User: The target is the immunity protein Imm1 from Plantactinospora, possibly just one domain: MVAVGWGSSRWRAVGDVAELDALLAGLAVISTGPQVVGLYPPRFLEPGFRPGGQPGLPSLQLGLGHPMRGFLYWAGPHPSLGYELELPSWPAEVERIEFDYGGDPITCGPKLASVTPGAVRDAALEYAATGLRPTRVHWRDS

The starting nanobody, numbered sequentially along its chain, is: EVQLVESGGGVVQPGGSLRLSCVASRINYRLNVVAWYRQTPGNQRDWLATITSSGLIGYADSVKGRFTVSRDNAKNTVYLQMNSLRPEDTALYYCRDRENGYWGQGTLVTVSS

Predicted structure:
Amino acid sequence: MVAVGWGSSRWRAVGDVAELDALLAGLAVISTGPQVVGLYPPRFLEPGFRPGGQPGLPSLQLGLGHPMRGFLYWAGPHPSLGYELELPSWPAEVERIEFDYGGDPITCGPKLASVTPGAVRDAALEYAATGLRPTRVHWRDS
Amino acid sequence: EVQLVESGGGVVQPGGSLRLSCVASRINYRLNVVAWYRQTPGNQRDWLATITSSGLIGYADSVKGRFTVSRDNAKNTVYLQMNSLRPEDTALYYCRDRENGYWGQGTLVTVSS
């Protein structure tokens, strides 16, 4: 079971990988643009739970819904940014990619948006199955 | 209870610069996602900028090119560098922890001749 968070205060528990895949596919196409989606341990849904701003909970943030690039951020005890070794060239006309973070338009360039949409999906599904930092991408300290 | 603490406000002439700082009141509370806001009397708080621990940054159109948000993870501190200040930038400036919703007390910035 994985807690999924998006938007200003939207939360949903998903019970398996297939349910997560369907939810992410919907969020990627029916939103008004790319957005940040958080994957968390199910205790994030418990009433009164407060993570306390502490690193250490195995959580994954996704940049979801852009057709060419996304991002993966691991918020564990060793925060890290996911990347792929080989990516298509960043388009010259696109300076930055915007993702909605709960109403805040967050932007990044090619160094931070360093994975493909496929890698975002595959990493998210691995997290849903294991509860661990995905192994489908490389990681660097952030 | 955790509070955020802003500092660096003051009086400056138009065209001047100030750098604001945001820290947590507890040493062991890590700032992961921090946003800056400002407020004038009788008005809503306006969002200015957000920075995540992964380095994603966003700015409101009204401050793009003049304000820069940054962070120093070793010091657990978030900064707002404000350049080319104008009288309309006069406000109470707040930082906010976006993960848990904690606010600071605000720091006053006054831009006047």

How does it sit?

Model: The binder's CDR2 lies along a target strand, with Ile57 hydrogen-bonding to the backbone of Thr107 and Leu56 against Phe71, Ile106, Cys108 and Leu112. Binder Thr50 and Arg98 hold target Asp104, while CDR1 rests on a glycine-rich loop. Every structure, gain, loss and neutral effect here is a computational estimate rather than a measurement.

User: Does Ile57→Gln/Asn100→Thr improve predicted binding?

Model: No, it is a predicted regression. Binder Ile57 pairs with target Thr107, and Asn100 grazes the Pro51–Gly53 loop. The mutant has no reliable pose, and neither edit can be singled out.

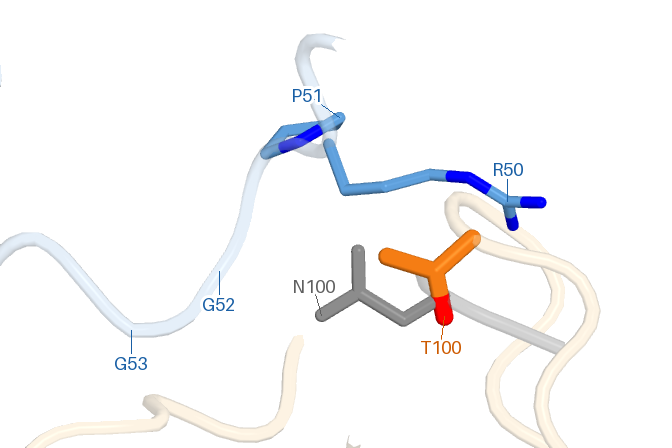
Asn100→Thr near target Arg50 to Gly53, with the old side chain gray, the new one orange and target residues blue. Throughout, dashed lines are the polar contacts of just the one model drawn; a bond that most other predictions lack is treated as absent in the text.

User: What's the verdict on Val33→Ala?

Model: Favorable: stronger predicted binding, so it is carried forward. In CDR1, alanine touches target Tyr101 as valine does, and binder Ser54 gains a hydrogen bond to target Gln61. A smaller side chain may let the loops settle closer.

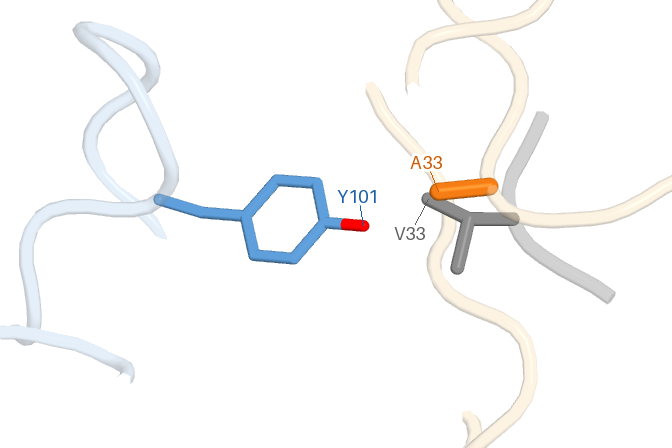
Val33→Ala beside target Tyr101.

User: Would Thr50→Tyr/Tyr102→Lys count as affinity-maturing?

Model: No, it sharply erodes predicted affinity. Binder Thr50 hydrogen-bonds to target Asp104, and CDR3's Tyr102 to target Arg50. The mutant's placement is uncertain; crowding at 50 or charge repulsion at 102 could be responsible.

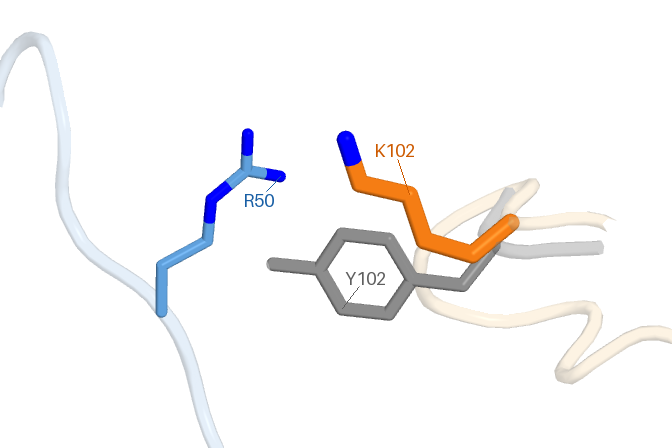
Tyr102→Lys, overlaid on the earlier pose, with target Arg50.

User: Will Gly58→Arg/Tyr102→Phe let the binder engage more strongly?

Model: No, far less strongly in the prediction. Binder Gly58 skims target Pro105 and Ile106, where arginine may not fit, and phenylalanine lacks Tyr102's hydroxyl for bonding to target Arg50. With no dependable pose, either explanation remains possible.

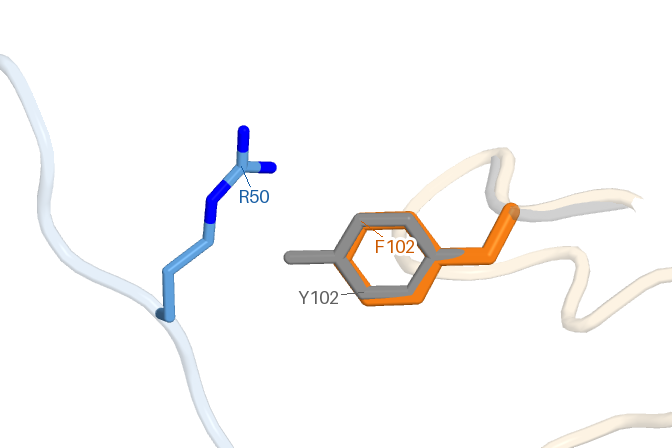
Tyr102→Phe, overlaid on the earlier pose, with target Arg50.

User: Is the Arg98→Tyr version a better binder than the best design so far?

Model: No, it is predicted to be much poorer. From CDR3, Arg98 forms a salt bridge with target Asp104 and hydrogen-bonds to the backbone of Tyr101 and Gly102. Neutral tyrosine cannot supply that charge, which probably explains why no convincing pose emerges.

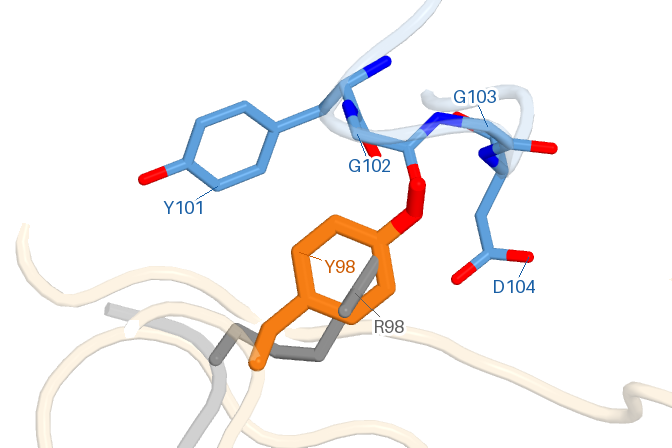
Arg98→Tyr with target Tyr101 to Asp104.

User: Does Ser54→Leu/Gly55→Ser represent an improvement?

Model: No, a large predicted regression. In CDR2, leucine keeps Ser54's contact with target Tyr73 but loses the hydrogen bond to Gln61. Gly55 brushes target Leu112, whereas serine finds no stable partner. This turn may need small residues or glycine's flexibility.

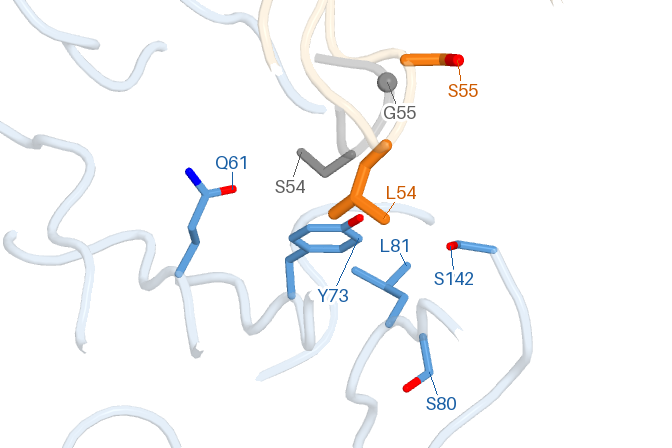
Ser54→Leu/Gly55→Ser near target Gln61, Tyr73 and Leu81.

User: What's the verdict on Arg98→Pro?

Model: Unfavorable: much weaker predicted binding, with no trustworthy pose. Proline also removes the charge facing target Asp104 and may distort CDR3. That both ring-bearing replacements fare badly suggests arginine's polar network matters.

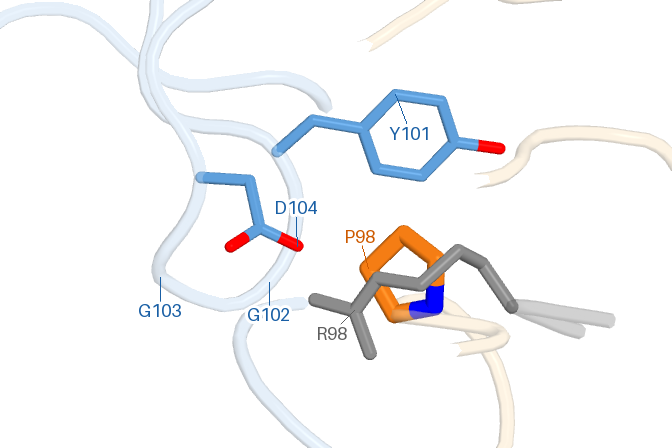
Arg98→Pro with target Tyr101 to Asp104.

User: Would Thr50→Ile mature affinity?

Model: No, predicted affinity falls steeply, and the pose becomes unclear. Binder Thr50 nestles against target Ile106 while hydrogen-bonding to Asp104. Isoleucine keeps the branching but is larger and has no hydroxyl, so this spot probably needs something small and polar.

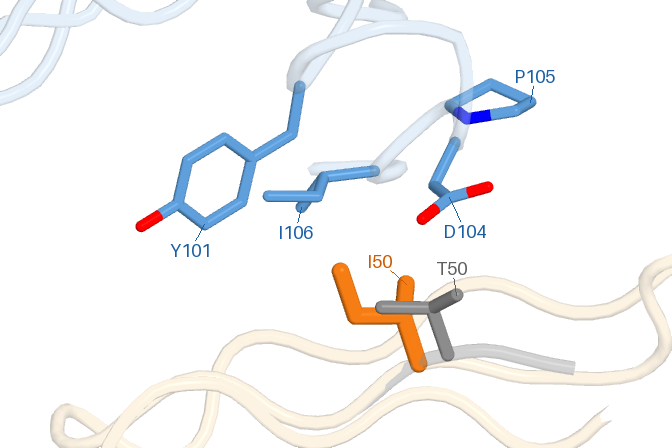
Thr50→Ile near target Tyr101, Asp104 and Ile106.

User: Will Tyr29→Asn give stronger engagement?

Model: No, weaker engagement is predicted. In the best design so far, CDR1's Tyr29 only grazes target Gly53, whereas asparagine sits against it and hydrogen-bonds to its backbone. Binder Ser54 loses its bond to target Gln61, though these contacts don't clearly explain the decline.

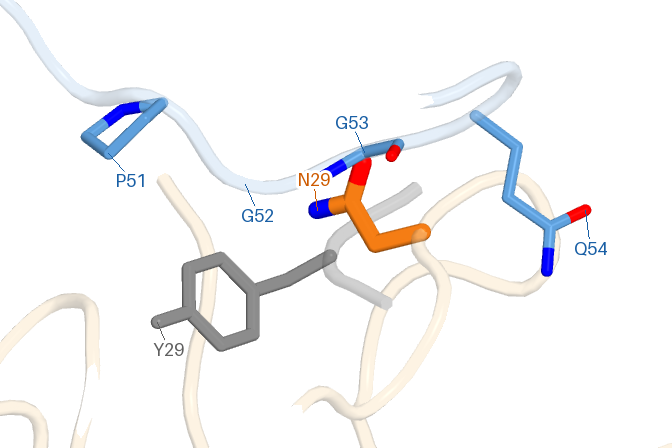
Tyr29→Asn beside target Pro51 to Gln54.

User: Is the Thr52→Ile version a better binder?

Model: Yes, far better by prediction, and it joins Ala33 in the best design so far. In CDR2, threonine touches target Tyr101; isoleucine also reaches Ile106, and binder Leu56 gains contact with target Thr107. The extra nonpolar bulk probably fills space between these hydrophobic side chains.

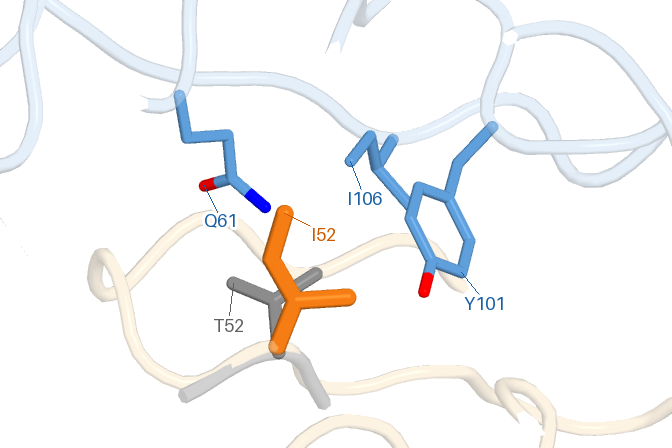
Thr52→Ile near target Gln61, Tyr101 and Ile106.

User: Does Asn28→Gly/Ser54→Ala improve on that?

Model: Yes, a predicted improvement, and both edits are kept. Binder position 28 only skims the target's glycine-rich loop before and after. Ala54 gives up serine's bond to target Gln61 but touches Phe71 as well as Tyr73. A methyl group may suit that aromatic patch, although the credit cannot be divided between the edits.

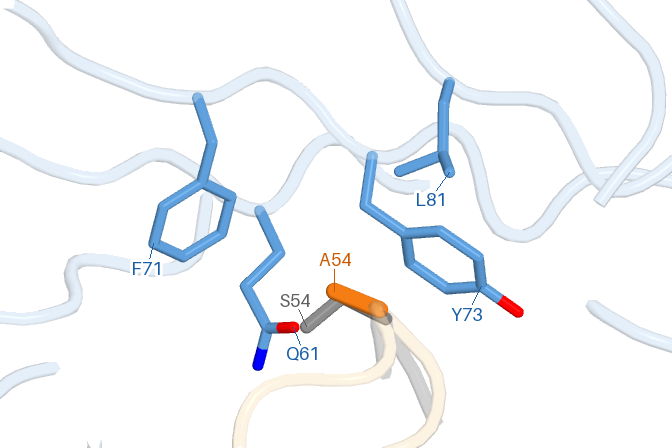
Ser54→Ala near target Gln61, Phe71 and Tyr73.

User: What's the verdict on Leu56→Ile/Tyr102→Gln?

Model: Unfavorable: much weaker predicted binding. At binder position 56, isoleucine trades target Phe99 and Thr107 for Leu81 and Leu112. Gln102 scarcely reaches target Arg50, which tyrosine leans on. Binder Ala54 also loses target Phe71, and binder Asn100 loses Arg50. Either edit could contribute.

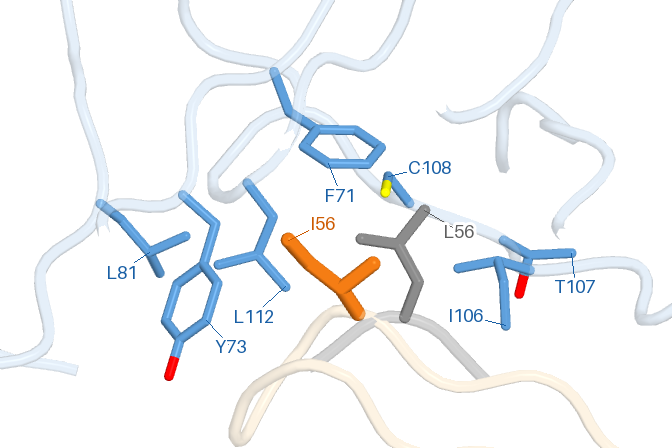
Leu56→Ile among target Phe71, Leu81, Ile106 and Cys108.

User: Would Ser53→Val be affinity-maturing?

Model: No, predicted affinity stays about flat, so serine remains. Both side chains rest on target Tyr73 from CDR2, while binder Ala54 loses touch with target Phe71. Extra nonpolar surface seems to bring no net benefit here.

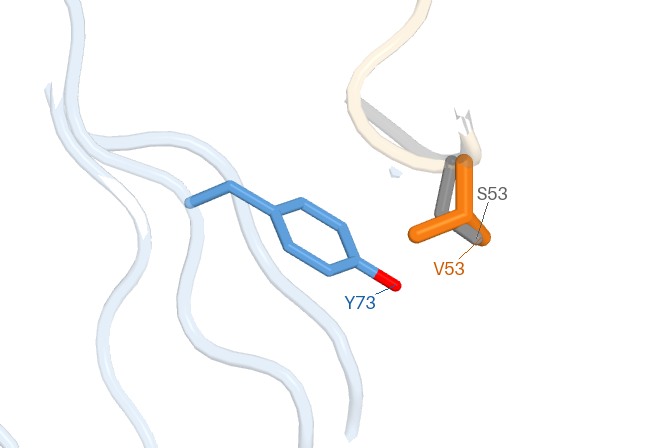
Ser53→Val beside target Tyr73.

User: Will Leu56→Ile alone let the binder engage more strongly?

Model: No, far less strongly by prediction, so this edit is costly even without Gln102. Isoleucine again gains target Leu81 and loses Phe99 and Thr107. Binder Ala54 leaves target Phe71 and Tyr73, Ile52 swaps target Ile106 for Val36 and Tyr73, and Thr50 picks up target Tyr101. Branching nearer the backbone probably shifts the whole loop.

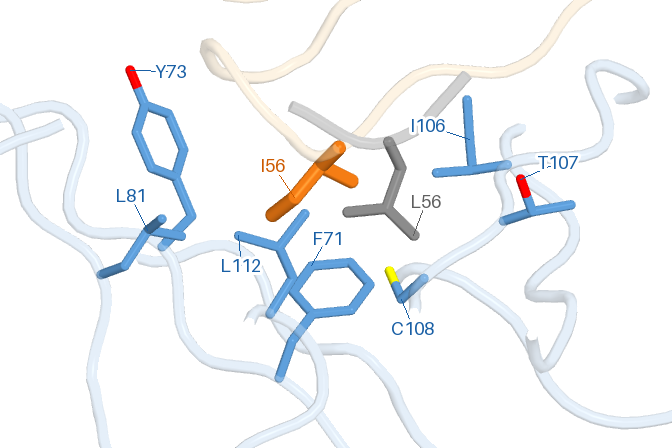
Leu56→Ile with target Phe71, Tyr73, Leu81 and Thr107.

User: Is the Gly58→Val/Glu99→Phe version a better binder?

Model: No, it is predicted to be much poorer, and its placement is unresolved. Binder Gly58 lies close to target Pro105 and Ile106, and CDR3's Glu99 rests on target Pro51. Crowding at 58 would fit the arginine mutant too, but both mutants carry another edit.

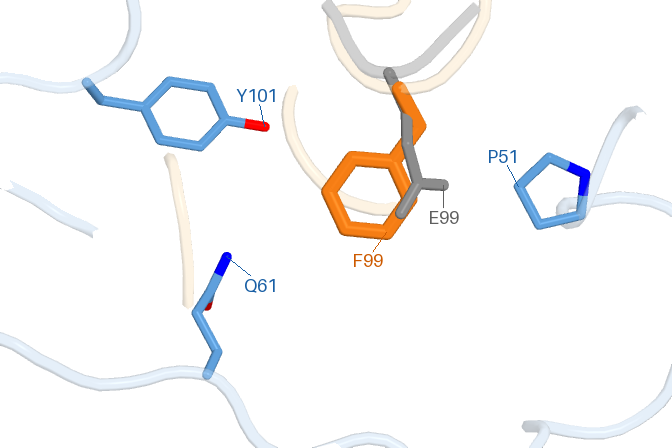
Glu99→Phe, overlaid on the earlier pose, with target Pro51, Gln61 and Tyr101.

User: Which design comes out best, and what does this target want?

Model: The best carries Asn28→Gly/Val33→Ala/Thr52→Ile/Ser54→Ala, with a confidently modelled interface and far better predicted binding than the start: EVQLVESGGGVVQPGGSLRLSCVASRIGYRLNAVAWYRQTPGNQRDWLATIISAGLIGYADSVKGRFTVSRDNAKNTVYLQMNSLRPEDTALYYCRDRENGYWGQGTLVTVSS

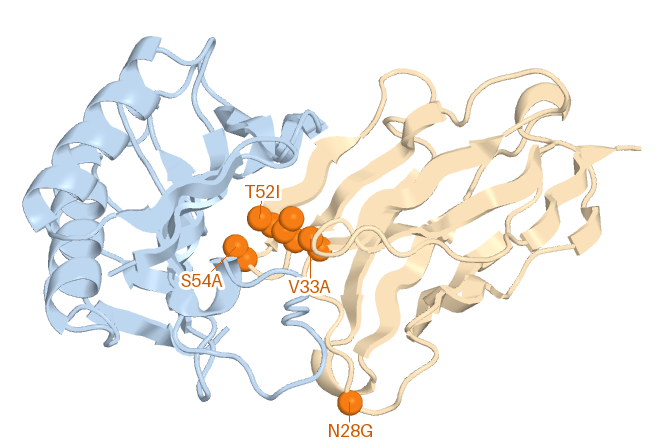
The whole final complex, with the target pale blue, the binder pale orange and changed side chains as orange spheres.

The predictions favor a closely fitted hydrophobic CDR2 beside a polar anchor. The binder's anchor is positively charged Arg98 and small, hydroxyl-bearing Thr50, both on target Asp104. Binder Ile52 supplies nonpolar bulk against target Tyr101 and Ile106, Leu56 fits among target Phe71, Phe99, Ile106 and Cys108, and Ile57 pairs with the target's strand. A small side chain is favored at binder position 33 and, less certainly, 54, while 53 accepts serine or valine.

They argue against removing Arg98's charge, enlarging Thr50, and putting isoleucine at 56 or asparagine at 29. Keeping binder Gly55, Gly58 and Tyr102 also looks prudent, though that evidence comes only from paired edits.